Substitutions in a nanobody against a Microbacterium HIT family protein

The starting design is a 115-residue nanobody modelled against a HIT family protein from Microbacterium. It sits across loops and strands near the target's N terminus, with CDR3 also reaching a helix near the C terminus. All structures and outcomes here are computed, and none has been confirmed by experiment.

Target sequence: MCADAHLPENEHSTLFATTATSYVRLARNQEHPGYCLVILREHVTDMTSLNPDHLARFWADVQLAGRAIGEAFHPKKVDYLVMGHRMPHLHCHLLPQHANDDPHRNVNIADGPTYLVPDAFDDAVAALTRAWASATATS

Starting nanobody: QVQLQESGGGLVQPGGSLRLSCAASGSSISGYLMGWYRQPPGKQREWVATIDPDGIINYADSVKGRFAISRDNAKNTVYLQMNDLKPEDTAVYYCNAFRAGRHSWGQGTQVTVSS

Predicted starting complex, target first:
């Protein structure tokens, strides 16, 4: 679904922030509350082909997304996964682990799906939008 | 709440040009993802173009190279320059503002491309 990463909504996620480098989106699957994606705007399939400045900007955006998740959802930890075999466009999954999760079970992007009711999902998007603004102000 | 009003629609011959305007009120558009959508006769509304707060633009393949979206934050206005118009561009064109998961829509303006 990386071709639709610039749109307000697509089947998989809703946009809540952009930077010059990345799209930042809340996943519809909220099995792990706060699950987000950071998607590089430029179509690049492998991070080793990015020049160092580009790579640094992408990971700075991932860091800001992690801060926004922390503020909005208060997870114990966020797992950061870059995969891309089936969706080769560079993106990072941010999968929160919460206090009531089993600490002996790995968080997986295939977990769920669990969908929030529309009002709860919209509230989460609004909270992340505010948290993103706060996180960028302190950088 | 941002409120949007489109203008500039009309009847134009194939190959012609038209410029749509979207005037916003109630809030500044500077933090919004602004966009144009269209609804052809008897079809679902479809995305045409977006311009984000950083000025990054995306177009639907069907309009790439012919249409140009722009924004003027000082005038609180978004534009769609449409060149080389074709009969399949006939639609009601809608302005959209998106932020924090919420859409605001204009009323739409009719564009008709016919001989």
């Amino acid at each position: 679904m990386c071709a639709d990463a610039h749109l307000p909504e697509n089947e998989h996620s809703t946009l809540f922030a952009t930077t010059a480098t990345s799209y930042v989106r809340l996943a519809r699957n909220q099995e792990h509350p706060g699950y987000c994606l950071v998607i590089l705007r430029e179509h690049v399939t492998d991070m080793t082909s990015l020049n160092p400045d580009h790579l640094a900007r992408f990971w700075a955006d991932v860091q800001l997304a992690g801060r926004a998740i922390g503020e909005a959802f208060h997870p114990k930890k966020v797992d950061y996964l870059v995969m891309g075999h089936r969706m080769p466009h560079l993106h990072c999954h941010l999968l929160p682990q919460h206090a009531n999760d089993d600490p002996h079970r790995n968080v997986n992007i295939a977990d769920g799906p669990t969908y929030l009711v529309p009002d709860a999902f919209d509230d989460a998007v609004a909270a992340l939008t505010r948290a993103w603004a706060s996180a960028t102000a302190t950088s | 709440q941002v409120q949007l009003q489109e203008s500039g629609g009309g009847l134009v011959q194939p190959g012609g040009s038209l410029r749509l305007s979207c005037a916003a009120s109630g809030s500044s558009i500077s933090g919004y993802l602004m966009g144009w959508y269209r609804q052809p006769p008897g079809k679902q509304r479809e995305w045409v173009a977006t311009i984000d707060p950083d000025g990054i633009i995306n177009y639907a393949d069907s309009v790439k190279g012919r249409f140009a979206i722009s924004r003027d934050n000082a005038k609180n206005t978004v534009y769609l320059q449409m060149n080389d118009l074709k009969p399949e561009d006939t639609a009601v064109y809608y302005c959209n503002a998106f932020r924090a998961g919420r859409h605001s829509w204009g009323q739409g303006t009719q564009v008709t491309v016919s001989s």

Numbering runs sequentially along each chain, without an antibody scheme. The target's N-terminal loop is held from several sides: binder W47 lies against its H6 and L7, L33 and F98 cover P8, and H103 rests on P8 and E9, hydrogen bonding to the latter. In CDR2, D52 forms a salt bridge with target R41, I56 leans on that arginine, D54 touches target T19, and N58 meets target H6 and Y23. Binder A100 sits on T129 of the target helix.

The first mutant, L33V in CDR1, is expected to reduce affinity. Leucine rests on target P8, whereas valine only grazes P8 and L15, probably because it is a carbon shorter. A hydrogen bond appears between binder D54 and target T18, but the starting design stays ahead.

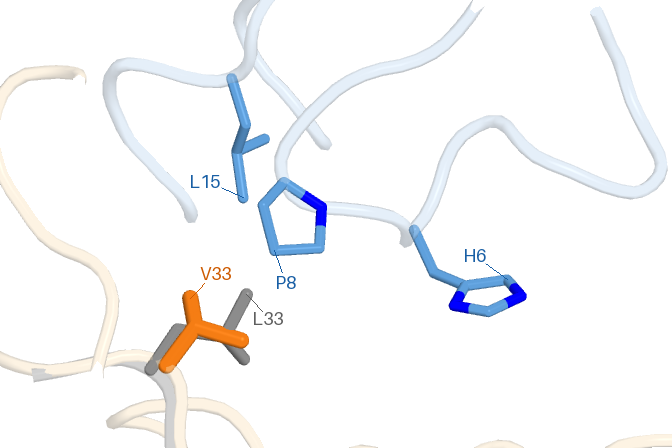
L33V near target H6, P8 and L15, with the old side chain gray, the new one orange and target residues blue. Throughout, dashed lines are the polar contacts of just the one model drawn; the text follows the consensus of the predictions, so the two can differ.

I56F in CDR2 is computed to be favorable. Isoleucine contacts only target R41, while phenylalanine also covers A20, and binder D54 gains a hydrogen bond to target T18. A broad ring plausibly suits the surface formed by an alanine methyl and a long arginine side chain. This becomes the best design so far.

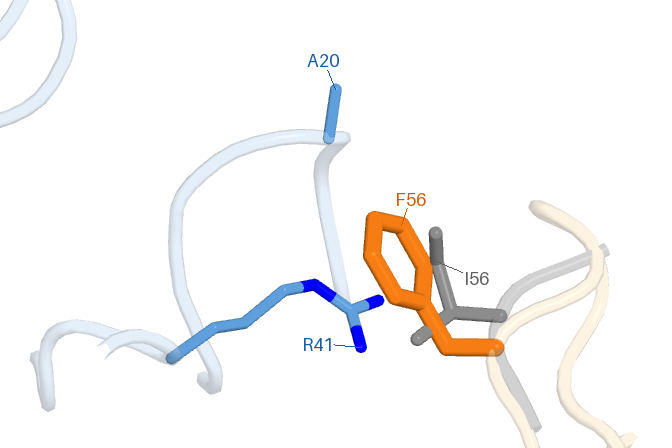
I56F beside target A20 and R41.

With R99L and H103V together in CDR3, the modelled interface deteriorates sharply. Binder R99 only brushes target T129, but H103 lies on target P8 and hydrogen bonds to E9, a bond the valine side chain cannot make. That loss is a reasonable suspect, though the mutant cannot be placed reliably and the two effects cannot be separated. Neither substitution is kept.

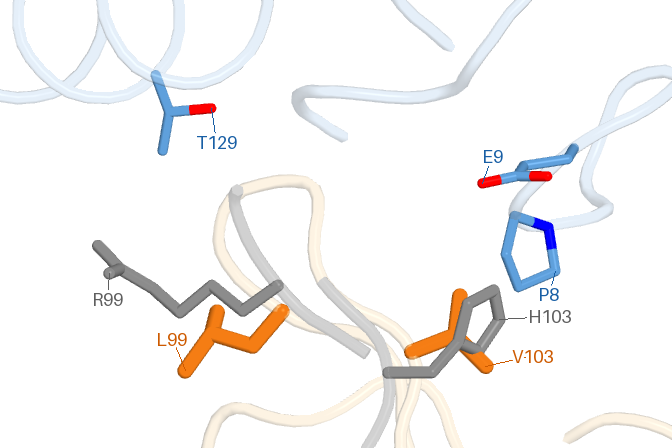
R99L and H103V with target P8, E9 and T129.

F56L makes the nanobody much less likely to bind, by the model. Leucine still touches target R41 but gives up A20, and the bond from binder D54 to target T18 disappears. Hydrophobicity alone seems insufficient here, and F56 stays.

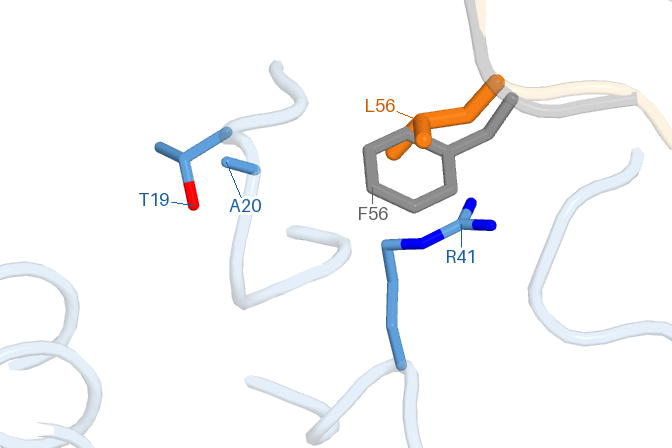
F56L near target T19, A20 and R41.

The next mutant pairs the reversion F56I with F98L in CDR3, and is far inferior by the score. It removes the ring on target A20 and R41 as well as the ring on target P8 and L15, and no dependable binding arrangement emerges. Isoleucine has already scored below phenylalanine at 56, so the cost of F98L itself is uncertain. Both phenylalanines are retained.

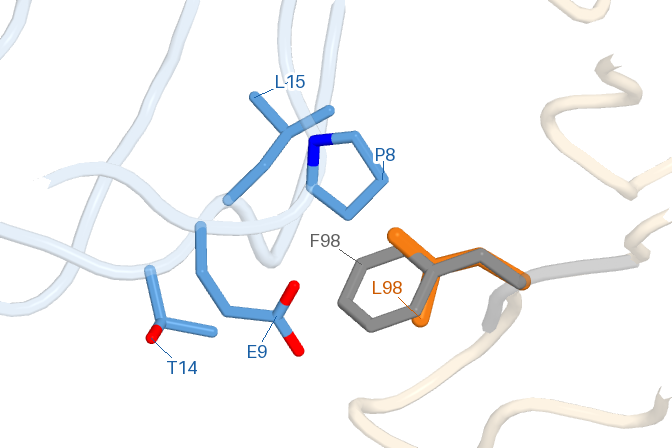
F98L, laid onto the earlier design's pose, with target P8, E9, T14 and L15.

F56T is expected to reduce affinity greatly and is dropped. Threonine hydrogen bonds to target R41, replacing the ring's packing against A20 and R41. With isoleucine, leucine and threonine all behind phenylalanine, the likely requirement is enough surface to span both target residues.

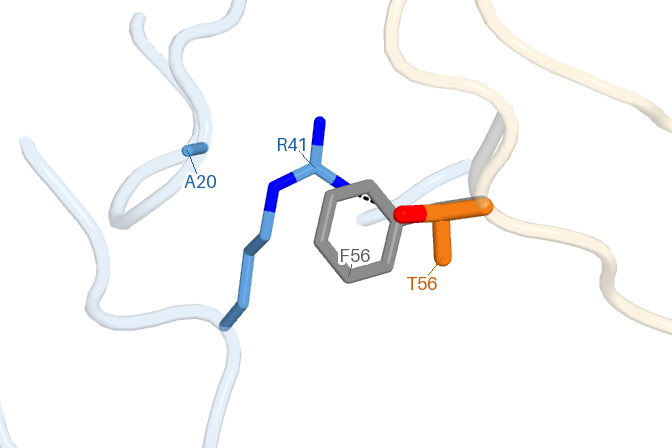
F56T beside target A20 and R41.

A100G in CDR3 leaves predicted affinity about the same. The alanine methyl sits against target T129, while glycine merely skims V125, A126 and T129 on the helix. That small contact apparently contributes little, and the best design so far keeps alanine.

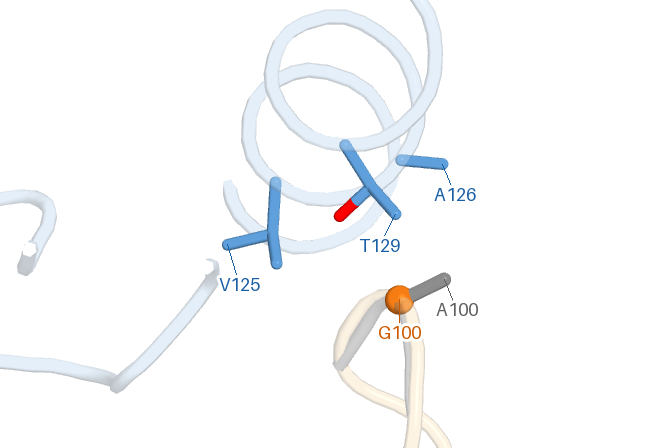
A100G facing target V125, A126 and T129.

One position along, G101L is computed to be strongly unfavorable. Glycine makes only glancing contact with target V125, and with leucine the model finds no convincing placement for the nanobody. A bulky side chain may crowd the helix, or the loop may need glycine's backbone freedom. G101 remains.

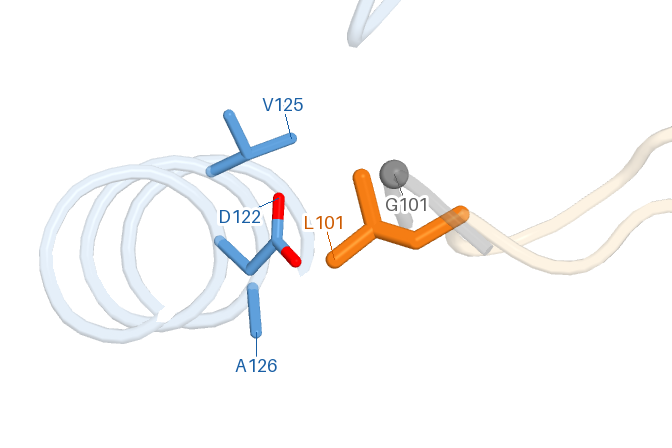
G101L near target D122, V125 and A126.

R99H is essentially neutral by the score and is not carried forward. Arginine and histidine both just reach target T129, which suggests that arginine's length and charge do little for this interface.

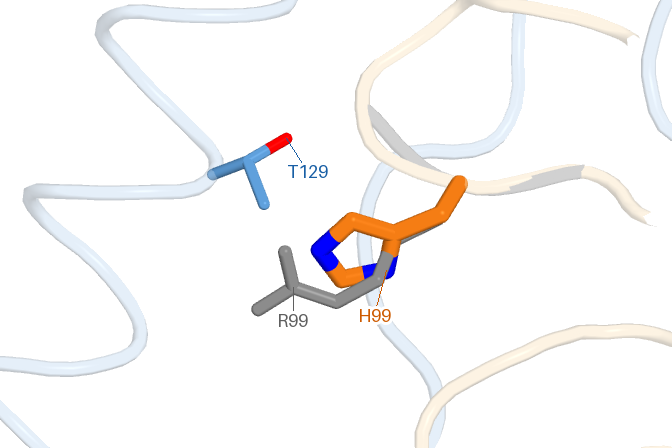
R99H next to target T129.

When T50S in CDR2 is combined with A100Y in CDR3, the modelled interface improves. Serine, like threonine before it, hardly contacts target H6. Tyrosine, however, extends the packing at 100 from target T129 alone to A126, T129 and R130, covering adjacent turns of the helix. That makes it the likelier contributor, although neither substitution is tested alone. Both join F56 in the best design so far.

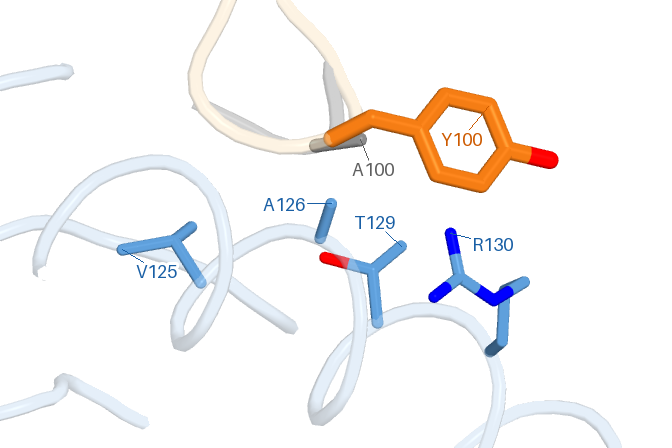
A100Y against target V125, A126, T129 and R130.

P53G in CDR2 makes no appreciable difference to expected affinity. Proline grazes target T18, and glycine has no consistent contact. Neither that touch nor proline's rigidity appears decisive, and P53 is left in place.

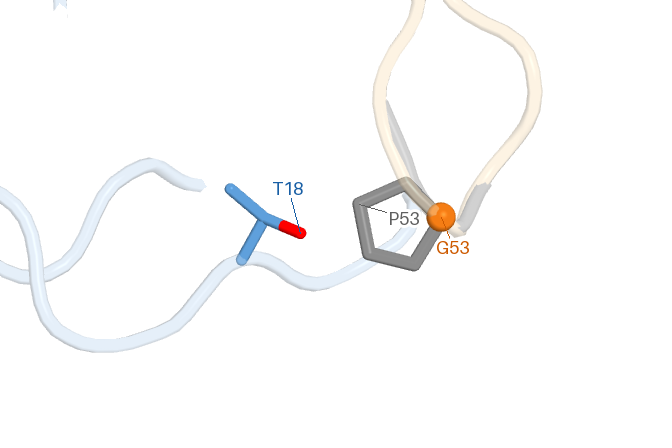
P53G near target T18.

D54Q, in the same loop, is expected to enhance affinity. At this stage the aspartate hydrogen bonds to target T18, touches T19 and forms a salt bridge with R41. Glutamine trades the salt bridge for a hydrogen bond to R41, keeps the other contacts, and adds both packing on T18 and a bond to its backbone. Its extra reach and its amide, which can donate hydrogen bonds, probably suit this spot, while binder D52 still pairs with the arginine's charge. Elsewhere, binder R102 gains a salt bridge with target D123. Q54 is carried forward.

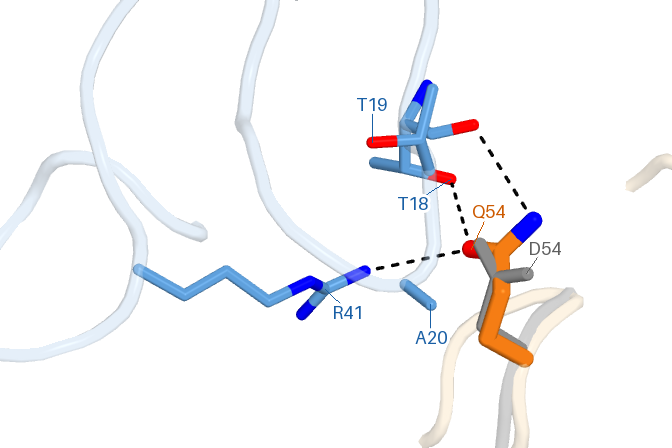
D54Q among target T18, T19, A20 and R41.

A mutant carrying P53R and H103L is far less likely to bind, by the model, and is discarded. It puts a large charged residue where proline only skirts target T18, and removes the histidine that engages target P8 and E9. The predicted complex is too uncertain to read new contacts from. Both mutants with an aliphatic residue at 103 fare badly, which hints that the E9 hydrogen bond matters, but each has a second substitution.

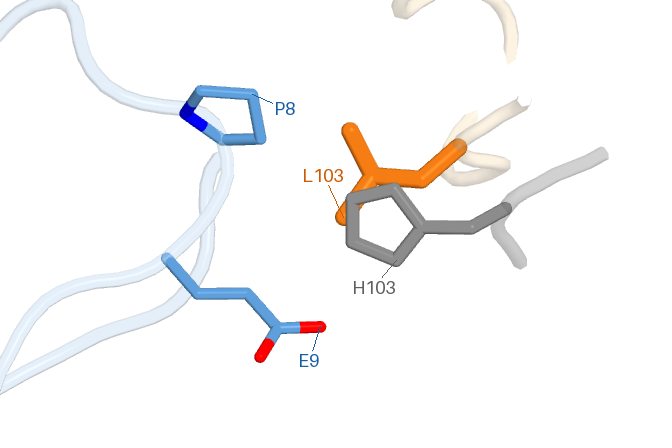
H103L beside target P8 and E9.

D52T with F56Y is computed to be highly unfavorable. Tyrosine preserves the packing on target A20 and R41, but threonine rests on target T18 and cannot replace aspartate's salt bridge with R41. The bond from binder Q54 to R41 and the bridge from binder R102 to target D123 also vanish, although binder N58 gains a hydrogen bond to target Y23. Leaving R41 without its charge partner is the most plausible cause, though the tyrosine hydroxyl may share the blame. D52 and F56 stay.

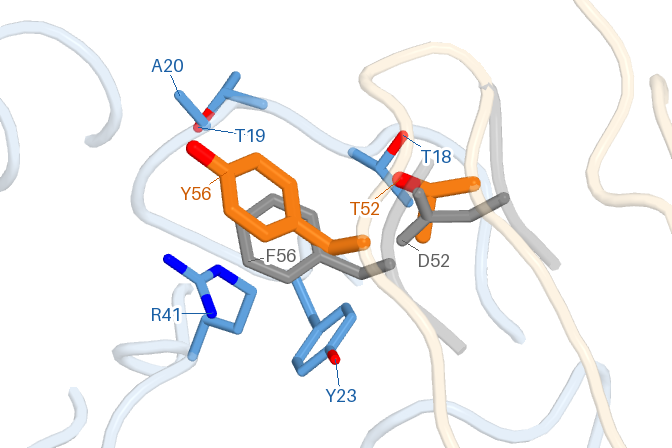
D52T and F56Y with target T18, T19, A20, Y23 and R41.

N58Q in CDR2 plus Y100R in CDR3 is markedly inferior by the score. Asparagine lies against target H6 and tyrosine against target A126, T129 and R130, whereas the mutant yields no trustworthy pose. Arginine might be repelled by R130, or glutamine might fit poorly beside H6, but the contacts cannot settle it. Neither is adopted.

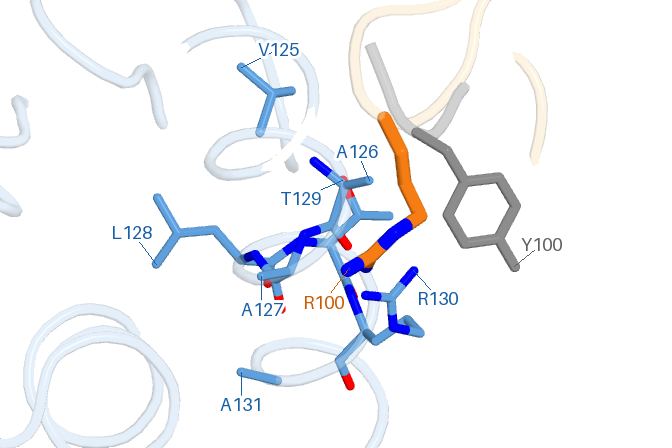
Y100R, laid onto the earlier design's pose, along target residues V125 to A131.

The best design overall carries T50S, D54Q, I56F and A100Y. It is far superior to the start by the score, and its interface is predicted with confidence.

Final nanobody: QVQLQESGGGLVQPGGSLRLSCAASGSSISGYLMGWYRQPPGKQREWVASIDPQGFINYADSVKGRFAISRDNAKNTVYLQMNDLKPEDTAVYYCNAFRYGRHSWGQGTQVTVSS

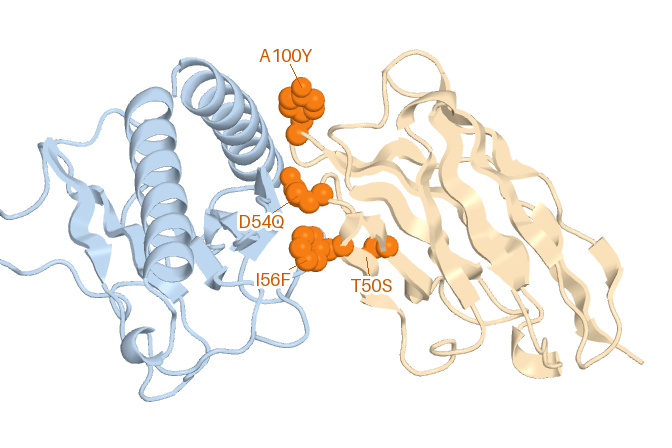
The final complex, with the target pale blue, the binder pale orange and the side chains that differ from the start as orange spheres.

For this target, the predictions favor a binder that surrounds R41 with complementary side chains: an aspartate at 52 for the salt bridge, a glutamine at 54 that bonds to both target R41 and T18, and a phenylalanine at 56 that spans target A20 and R41. On the target helix they favor a large aromatic residue, tyrosine at binder position 100 (seen only together with S50), followed by glycine at 101, with R102 pairing with target D123. On the target's N-terminal loop, the favored design keeps the packing of binder L33, W47, N58 and F98, plus H103 for its hydrogen bond to target E9.

The model disfavors shortening binder L33, putting a smaller nonaromatic residue at 56, or adding bulk at 101. Replacing D52, N58, F98 or H103, or placing arginine at 100, also looks risky, though that evidence comes only from double mutants. Binder positions 53 and 99 lie at the edge of the interface and accept glycine and histidine respectively, with no predicted gain.